Researcher: The target is a ferritin family protein from Marinitoga: MKKGIIGILNYALAKEIEGREFYKMKMESLSNQELKQIFHSLANMEQGHVEYIKRLIERYENDESLIVEFEESEENIFEKRELEEITGGTVSNMTLDLTVLKMGYMIEDDFMKFYLKAAESVDNKEAKELFLKLAKWEEHHRDTLYDYYKILSDEYWTNMNFTPLY

The starting design is a 70-residue minibinder: QSLIRDFRDYFMRQIENQKRILSEILEYYFSDDDDDDDDDDGVYDFLQEAFVYFIYATLLAFLLFLLEQQ

In silico complex, binder last:
């Protein structure tokens, strides 16, 4: 089981690294300045996840506990940003921004589902708690991206005059 | 902008990276130095299923992306 948990963590590490690279790459291509800042924050959070998982692998290889608190303030970062900030910015290509948000949503949804299934695949209680915690983190990121997608999507359709007149 | 290229390049890189890492992990689990361990077979199956599921989800996401570009 120790090798199994390390295997899951190494696979998770690869996923988190690619997620970090996604946010870094897309930050430069987004047209909305508020979305660029959100993606910058997401890239930093994914880097924090990478470092956290590397620590867990090292600790577990040394027979230390997997229960290590992640010192993070992800909720504070998103709480400092009002969802309406993305509607008031300059949007020159809303189709691009909507597409990138949907890609981010799907990446985080994959991370969440991976960790939920990883929790089901292990018998160790510490590992289950770890993977469920990681799943909660990715669920929060997914839901945040979906909320931004929904708001920008509503603005896009309003600008296209699809809002009924009543 | 090359949205289709960006989507393709990112997910192709993801697939290749996950395939490489999966191969390394599978070699680590099944080295001749290990005892026969039934608990690790569940993790092996899980990781293979997770990779296959990622490929399927990626193809679905790409299809939805193409539909939105229309």
């Amino acid at each position: 089981m120790k090798k199994g948990i390390i295997g899951i963590l190494n696979y998770a590490l690869a996923k988190e690294i690619e997620g970090r690279e996604f946010y870094k790459m897309k930050m430069e291509s987004l047209s909305n300045q508020e979305l660029k800042q959100i993606f910058h924050s997401l890239a930093n959070m994914e880097q924090g996840h990478v470092e956290y998982i590397k620590r867990l692998i090292e600790r577990y290889e040394n027979d230390e506990s997997l229960i290590v608190e992640f010192e993070e303030s992800e909720e504070n970062i998103f709480e400092k940003r009002e969802l309406e900030e993305i509607t008031g910015g300059t949007v020159s290509n809303m189709t691009l921004d909507l597409t990138v948000l949907k890609m981010g949503y799907m990446i985080e949804d994959d991370f969440m589902k991976f960790y939920l299934k990883a929790a089901e695949s292990v018998d160790n209680k510490e590992a289950k708690e770890l993977f469920l915690k990681l799943a909660k983190w990715e669920e929060h990121h997914r839901d945040t991206l979906y909320d931004y997608y929904k708001i920008l999507s509503d603005e896009y359709w309003t600008n296209m005059n699809f809002t009924p007149l009543y | 902008q090359s949205l289709i290229r960006d989507f393709r390049d990112y997910f192709m890189r993801q697939i290749e990276n996950q395939k490489r890492i999966l191969s390394e992990i599978l070699e680590y689990y099944f080295s001749d130095d290990d005892d026969d361990d039934d608990d690790d077979d569940g993790v092996y199956d899980f990781l293979q299923e997770a990779f296959v599921y990622f490929i399927y989800a990626t193809l679905l996401a790409f299809l939805l992306f193409l539909l939105e570009q229309q």

Where do they meet?

Modeller: The binder's two helices lie along a helical face of the target. That face offers nonpolar side chains, including I8, Y11, M103, M106, I107 and F114, alongside the acidic E18 and D110. All structures and binding changes here are computed predictions, not laboratory measurements. Each trial mutates the binder and is compared with the baseline, the best design so far.

Researcher: The first trial is F7L+Y28W+Y53D. F7 rests on target M103, Y28 has no steady partner, and Y53 grazes target K113. Would this be expected to raise or lower binding?

Modeller: Neither; it would likely leave binding unchanged. The variant has no reliable pose, so contacts cannot explain why.

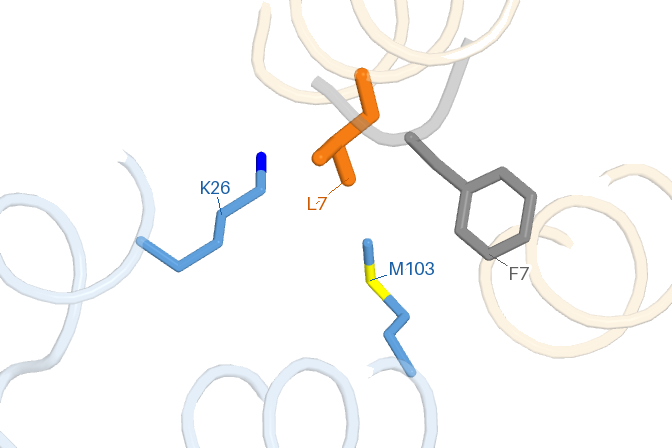
F7L near target K26 and M103, with the old side chain gray, the new one orange and target residues blue. These views use one predicted model apiece and draw its polar contacts as dashes; some don't hold up in repeat predictions, and the text doesn't count them.

Researcher: D40 hydrogen-bonds to the backbone of target M1. Does D40E push predicted affinity up or down?

Modeller: Neither direction, it seems. The longer glutamate bonds to the backbone of target G4 and leans on K3, apparently trading one hydrogen bond for another.

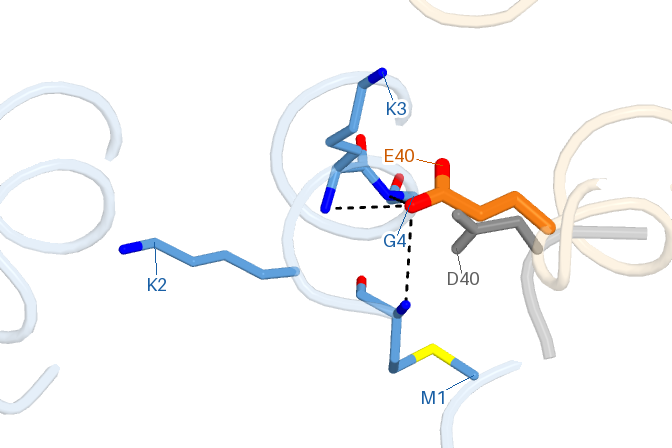
D40E with target M1, K2, K3 and G4.

Researcher: Take F7L alone, replacing the ring against target M103. Does it qualify as an improvement?

Modeller: It doesn't; predicted binding goes down, with no dependable pose. Leucine may cover the methionine less well than a ring does, though the other two mutations would then have masked that cost in the first trial.

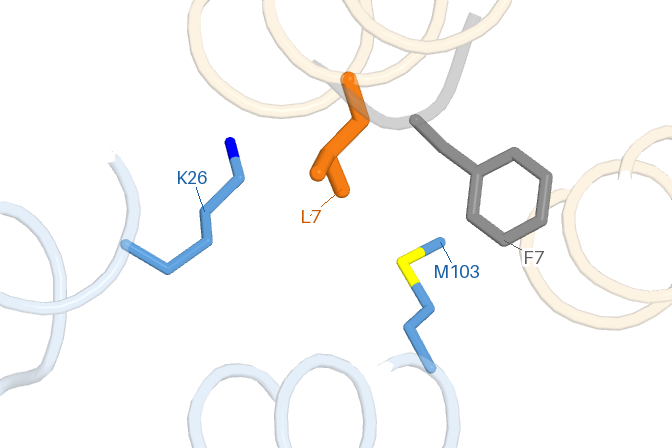
F7L with target K26 and M103.

Researcher: F54 lies against target D110. True or false: F54L would favor binding.

Modeller: False; it is predicted to disfavor binding. The pose is uncertain, but a smaller side chain may leave space that the flat ring fills.

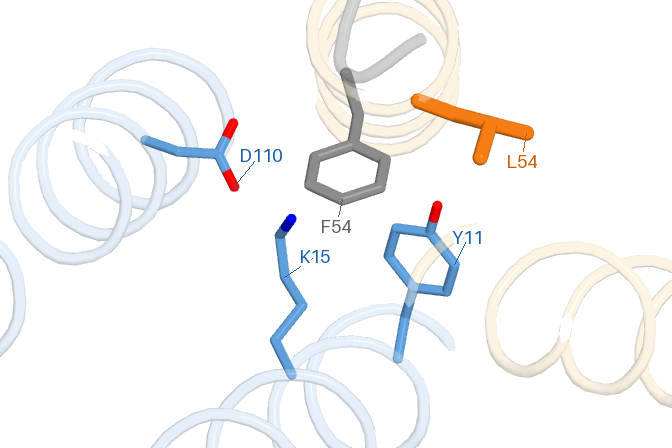
F54L laid onto the earlier design's pose, with target Y11, K15 and D110.

Researcher: In R13K+Q18N+D34A, only Q18 has a steady partner, lying against target Y11 and hydrogen-bonding to it. Should I expect binding to stay intact or change?

Modeller: Expect a change for the worse. Asparagine may be too short to keep that bond, but with three mutations and no trustworthy pose, that is a guess.

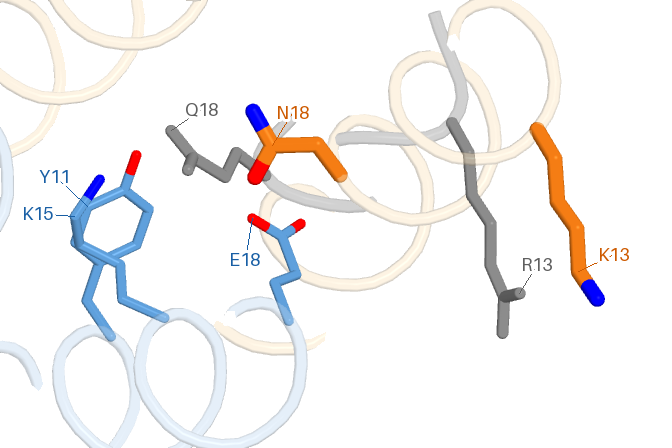
Q18N and R13K with target Y11, K15 and E18.

Researcher: F11 contacts target M103 and I107, R13 has no regular contact, and F54 meets target D110. What happens to binding in F11D+R13M+F54Y?

Modeller: It likely goes down, and the binder finds no convincing placement. An aspartate facing nonpolar residues is a plausible cause, since burying a charge is costly, but its effect is not isolated.

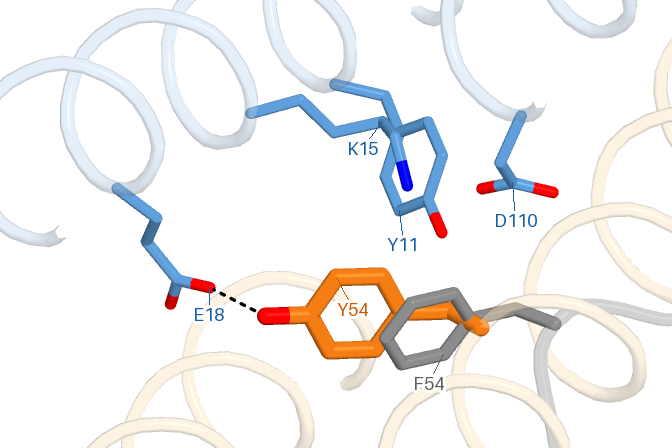
F54Y with target Y11, K15, E18 and D110.

Researcher: Next is A57R+A61L+L66V. A57 just brushes target M106, A61 sits against it, and L66 has no steady partner. Is binding expected to rise or fall?

Modeller: Rise, most likely, and by a lot. R57 forms salt bridges with target E18 and D110 and lies along I107. L61 spreads across target M103, M106 and I107, while V66 makes no lasting contact. Binder Q18 and E68 also gain hydrogen bonds to target E18 and T99, respectively. The larger side chains probably fill space the alanines left, matching charge to an acidic pair and hydrocarbon to a nonpolar patch. Their separate shares are unknown, and all three mutations enter the baseline.

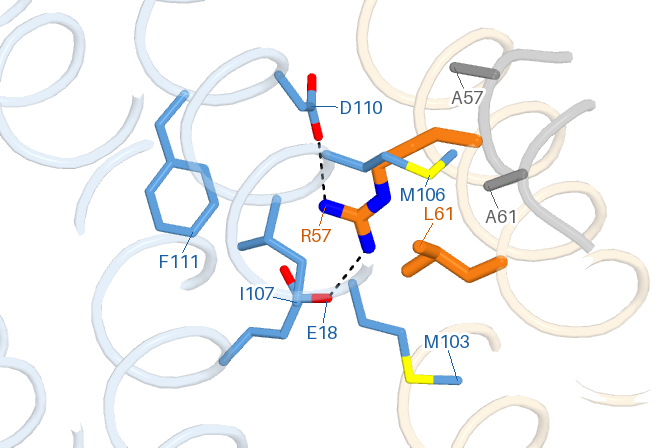
A57R and A61L with target E18, M103, M106, I107, D110 and F111.

Researcher: Binder N17 has no consistent contact. In your opinion, does N17L move affinity up or down?

Modeller: Up, in the prediction. L17 settles on target A14 and I17, and binder I21 picks up target Y11. Leucine suits both a helix and these nonpolar neighbors better than asparagine, which probably explains the gain. N17L joins the baseline.

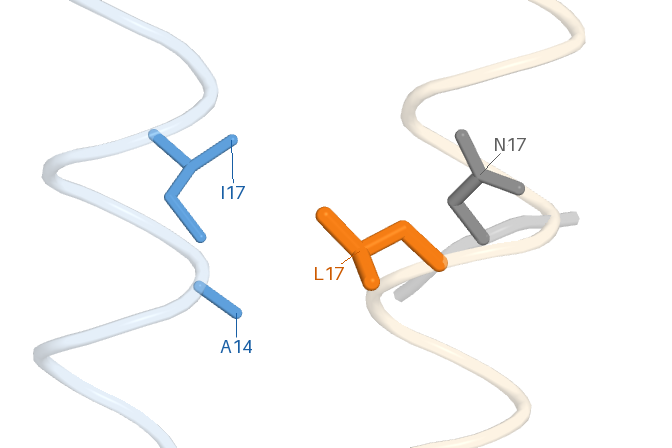
N17L with target A14 and I17.

Researcher: Binder Q14 rests against target E18. If I keep only variants that improve binding, does Q14S qualify?

Modeller: It doesn't; predicted binding drops sharply, and no clear pose emerges. Serine is shorter and less favorable in a helix, so it may leave a gap beside target E18 or loosen the binder's helix.

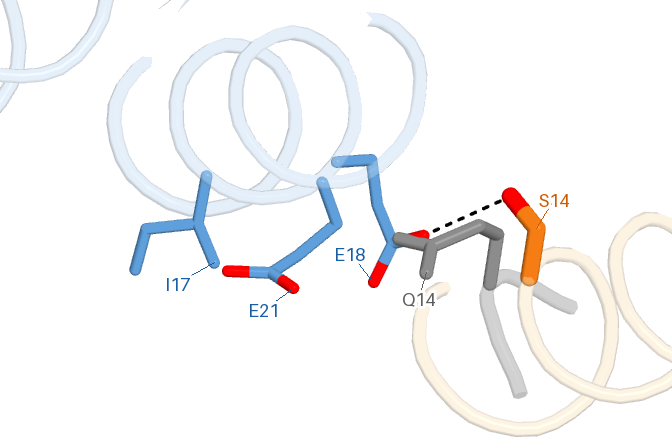
Q14S with target I17, E18 and E21.

Researcher: F7 now touches target M25, K26 and M103. L60 touches target M106, and L61 covers M103, M106 and I107. True or false: F7L+L60S+L61A would favor binding.

Modeller: False; it is expected to disfavor binding strongly. L7 only skims target M25, S60 and A61 hold no steady contacts, and binder L17 loses its partners. Shrinking three side chains probably uncovers the nonpolar patch, though the loss cannot be divided among them.

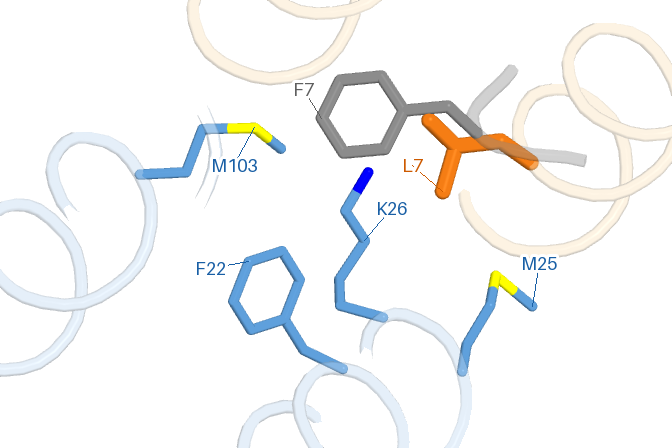
F7L with target F22, M25, K26 and M103.

Researcher: R57 bridges target E18 and D110 and lies on I107, although the like-charged K15 is nearby. Should R57P leave binding intact or change it?

Modeller: Change it, much for the worse, according to the prediction. The pose becomes unreliable. Proline cannot make those salt bridges and also disrupts helices, so both charge and backbone shape may matter.

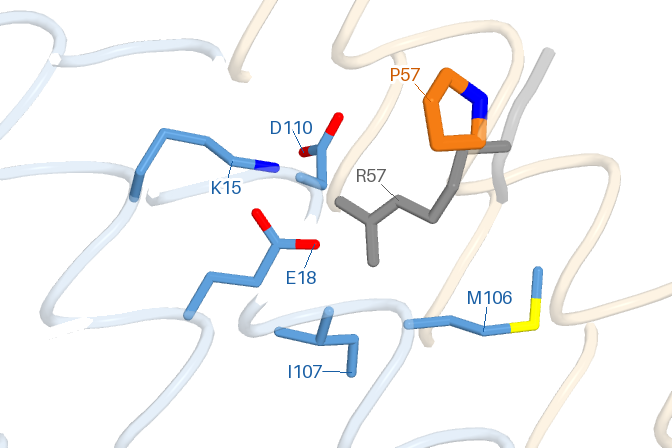
R57P with target K15, E18, M106, I107 and D110.

Researcher: Y28 now grazes target K3, L60 rests on target M106, and E68 on target T99. What happens to binding with Y28W+L60E+E68A?

Modeller: It likely falls steeply. W28 lies against target K3 and G4 and hydrogen-bonds to the K3 backbone, and A68 still reaches target T99. However, E60 loses target M106, and binder L17, Y29 and L47 each lose a contact, while Y53 and F54 gain some. Putting a charge beside the methionine may be the problem, but the three mutations are not separated.

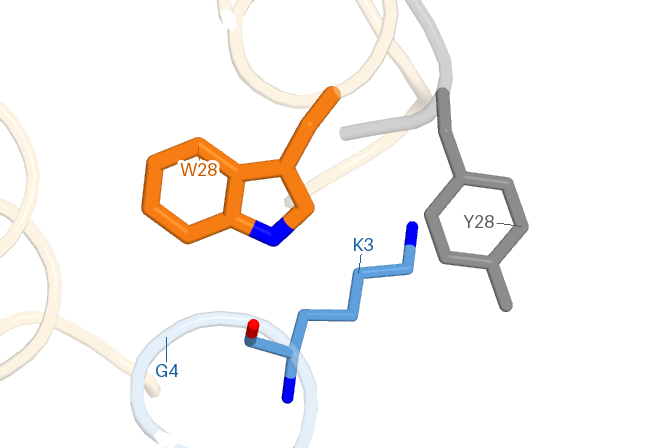
Y28W with target K3 and G4.

Researcher: L61 covers target M103, M106 and I107. Would L61R be expected to raise or lower binding?

Modeller: Lower it considerably, most likely. R61 keeps all three contacts and adds salt bridges to target E18 and D110, so its own contacts don't explain the drop. It may compete with binder R57 for those acids while bringing charge into a nonpolar patch. Binder L17 also loses target A14 and I17, and binder I21 loses target Y11, suggesting that the fit shifts.

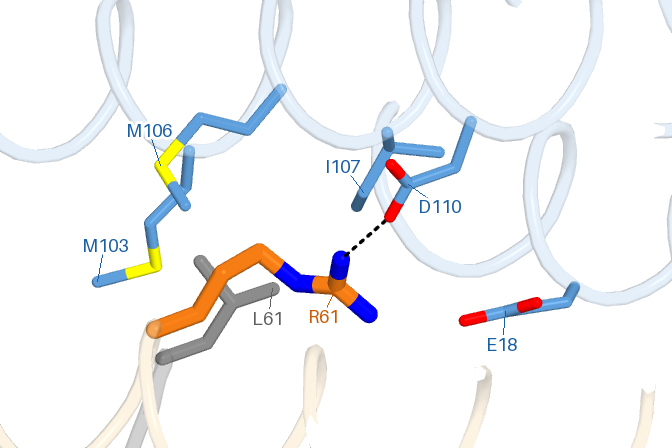
L61R with target E18, M103, M106, I107 and D110.

Researcher: V43 sits against target G4 and I8. Which way does V43I push predicted affinity?

Modeller: Neither way, it seems. Isoleucine keeps both contacts and reaches target S121, while binder L3 and Y29 each lose a contact. There appears to be room for the extra carbon but little to gain from it.

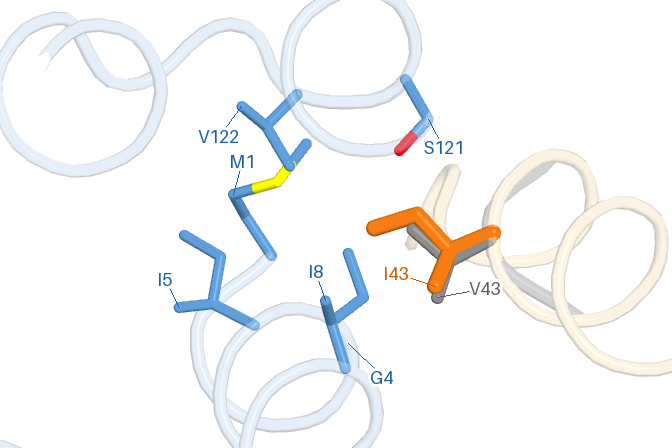
V43I with target M1, G4, I5, I8, S121 and V122.

Researcher: Binder K19 has no steady target partner. Does K19A count as an improvement?

Modeller: It doesn't; predicted binding is flat. Alanine makes no steady contact either, and a few contacts come and go elsewhere. The position probably lies outside the interface.

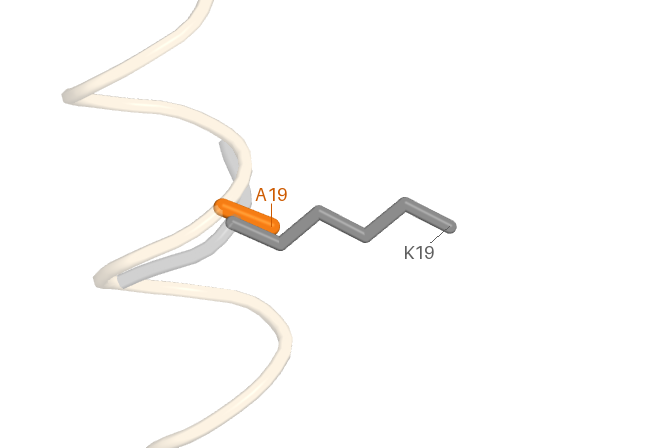
K19A, with no target residue close enough to be drawn.

Researcher: L60 leans on target M106. True or false: L60V would favor binding.

Modeller: False; modelled binding is essentially unaffected. Valine still touches target M106, with some rearrangement of distant contacts. A smaller nonpolar residue seems sufficient here, whereas serine and glutamate lost that contact in their combined trials.

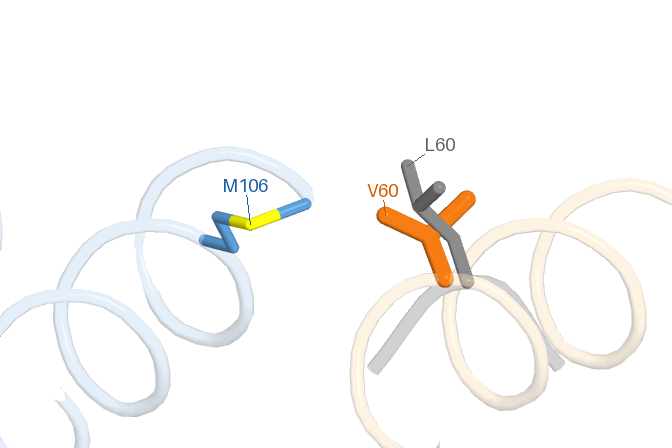
L60V with target M106.

Researcher: Which design is best overall?

Modeller: The one carrying N17L+A57R+A61L+L66V, with a confidently modelled interface and predicted binding far better than the start's: QSLIRDFRDYFMRQIELQKRILSEILEYYFSDDDDDDDDDDGVYDFLQEAFVYFIYRTLLLFLLFVLEQQ

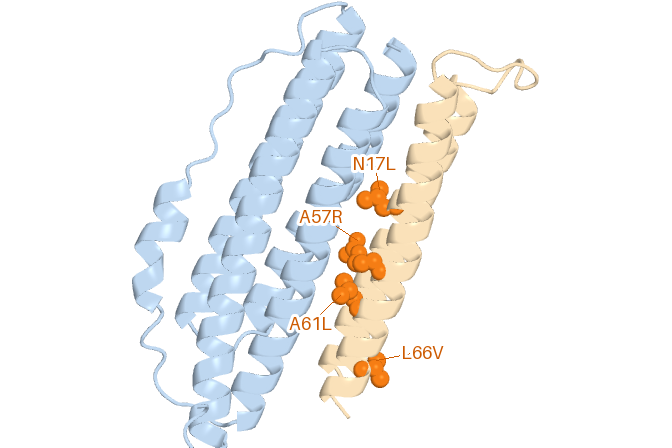
The whole final complex, with the target pale blue, the binder pale orange and side chains that differ from the start as orange spheres.

Researcher: What does this target want from a binder?

Modeller: The predictions favor nonpolar cover for nonpolar surfaces, with a positive charge placed at the acidic pair. That means arginine at binder position 57, between target E18 and D110, and leucine at 61, over target M103, M106 and I107. Leucine at 17 extends the interface onto target A14 and I17.

They also favor keeping phenylalanine at binder positions 7 and 54, and glutamine at 14 beside target E18. Binder F11 on target M103 and Q18 on target Y11 look worth keeping, though the evidence comes from combined mutations. Binder F46 and L47 cover target I8 and F114, but no trial varies them. There is some latitude elsewhere: aspartate or glutamate at 40, valine or isoleucine at 43, leucine or valine at 60, and lysine or alanine at 19.

The predictions argue against proline at 57, a second arginine at 61, and shrinking the side chains at 7, 14 or 54. Less certainly, they disfavor acidic residues at 11 and 60, facing the target's methionines.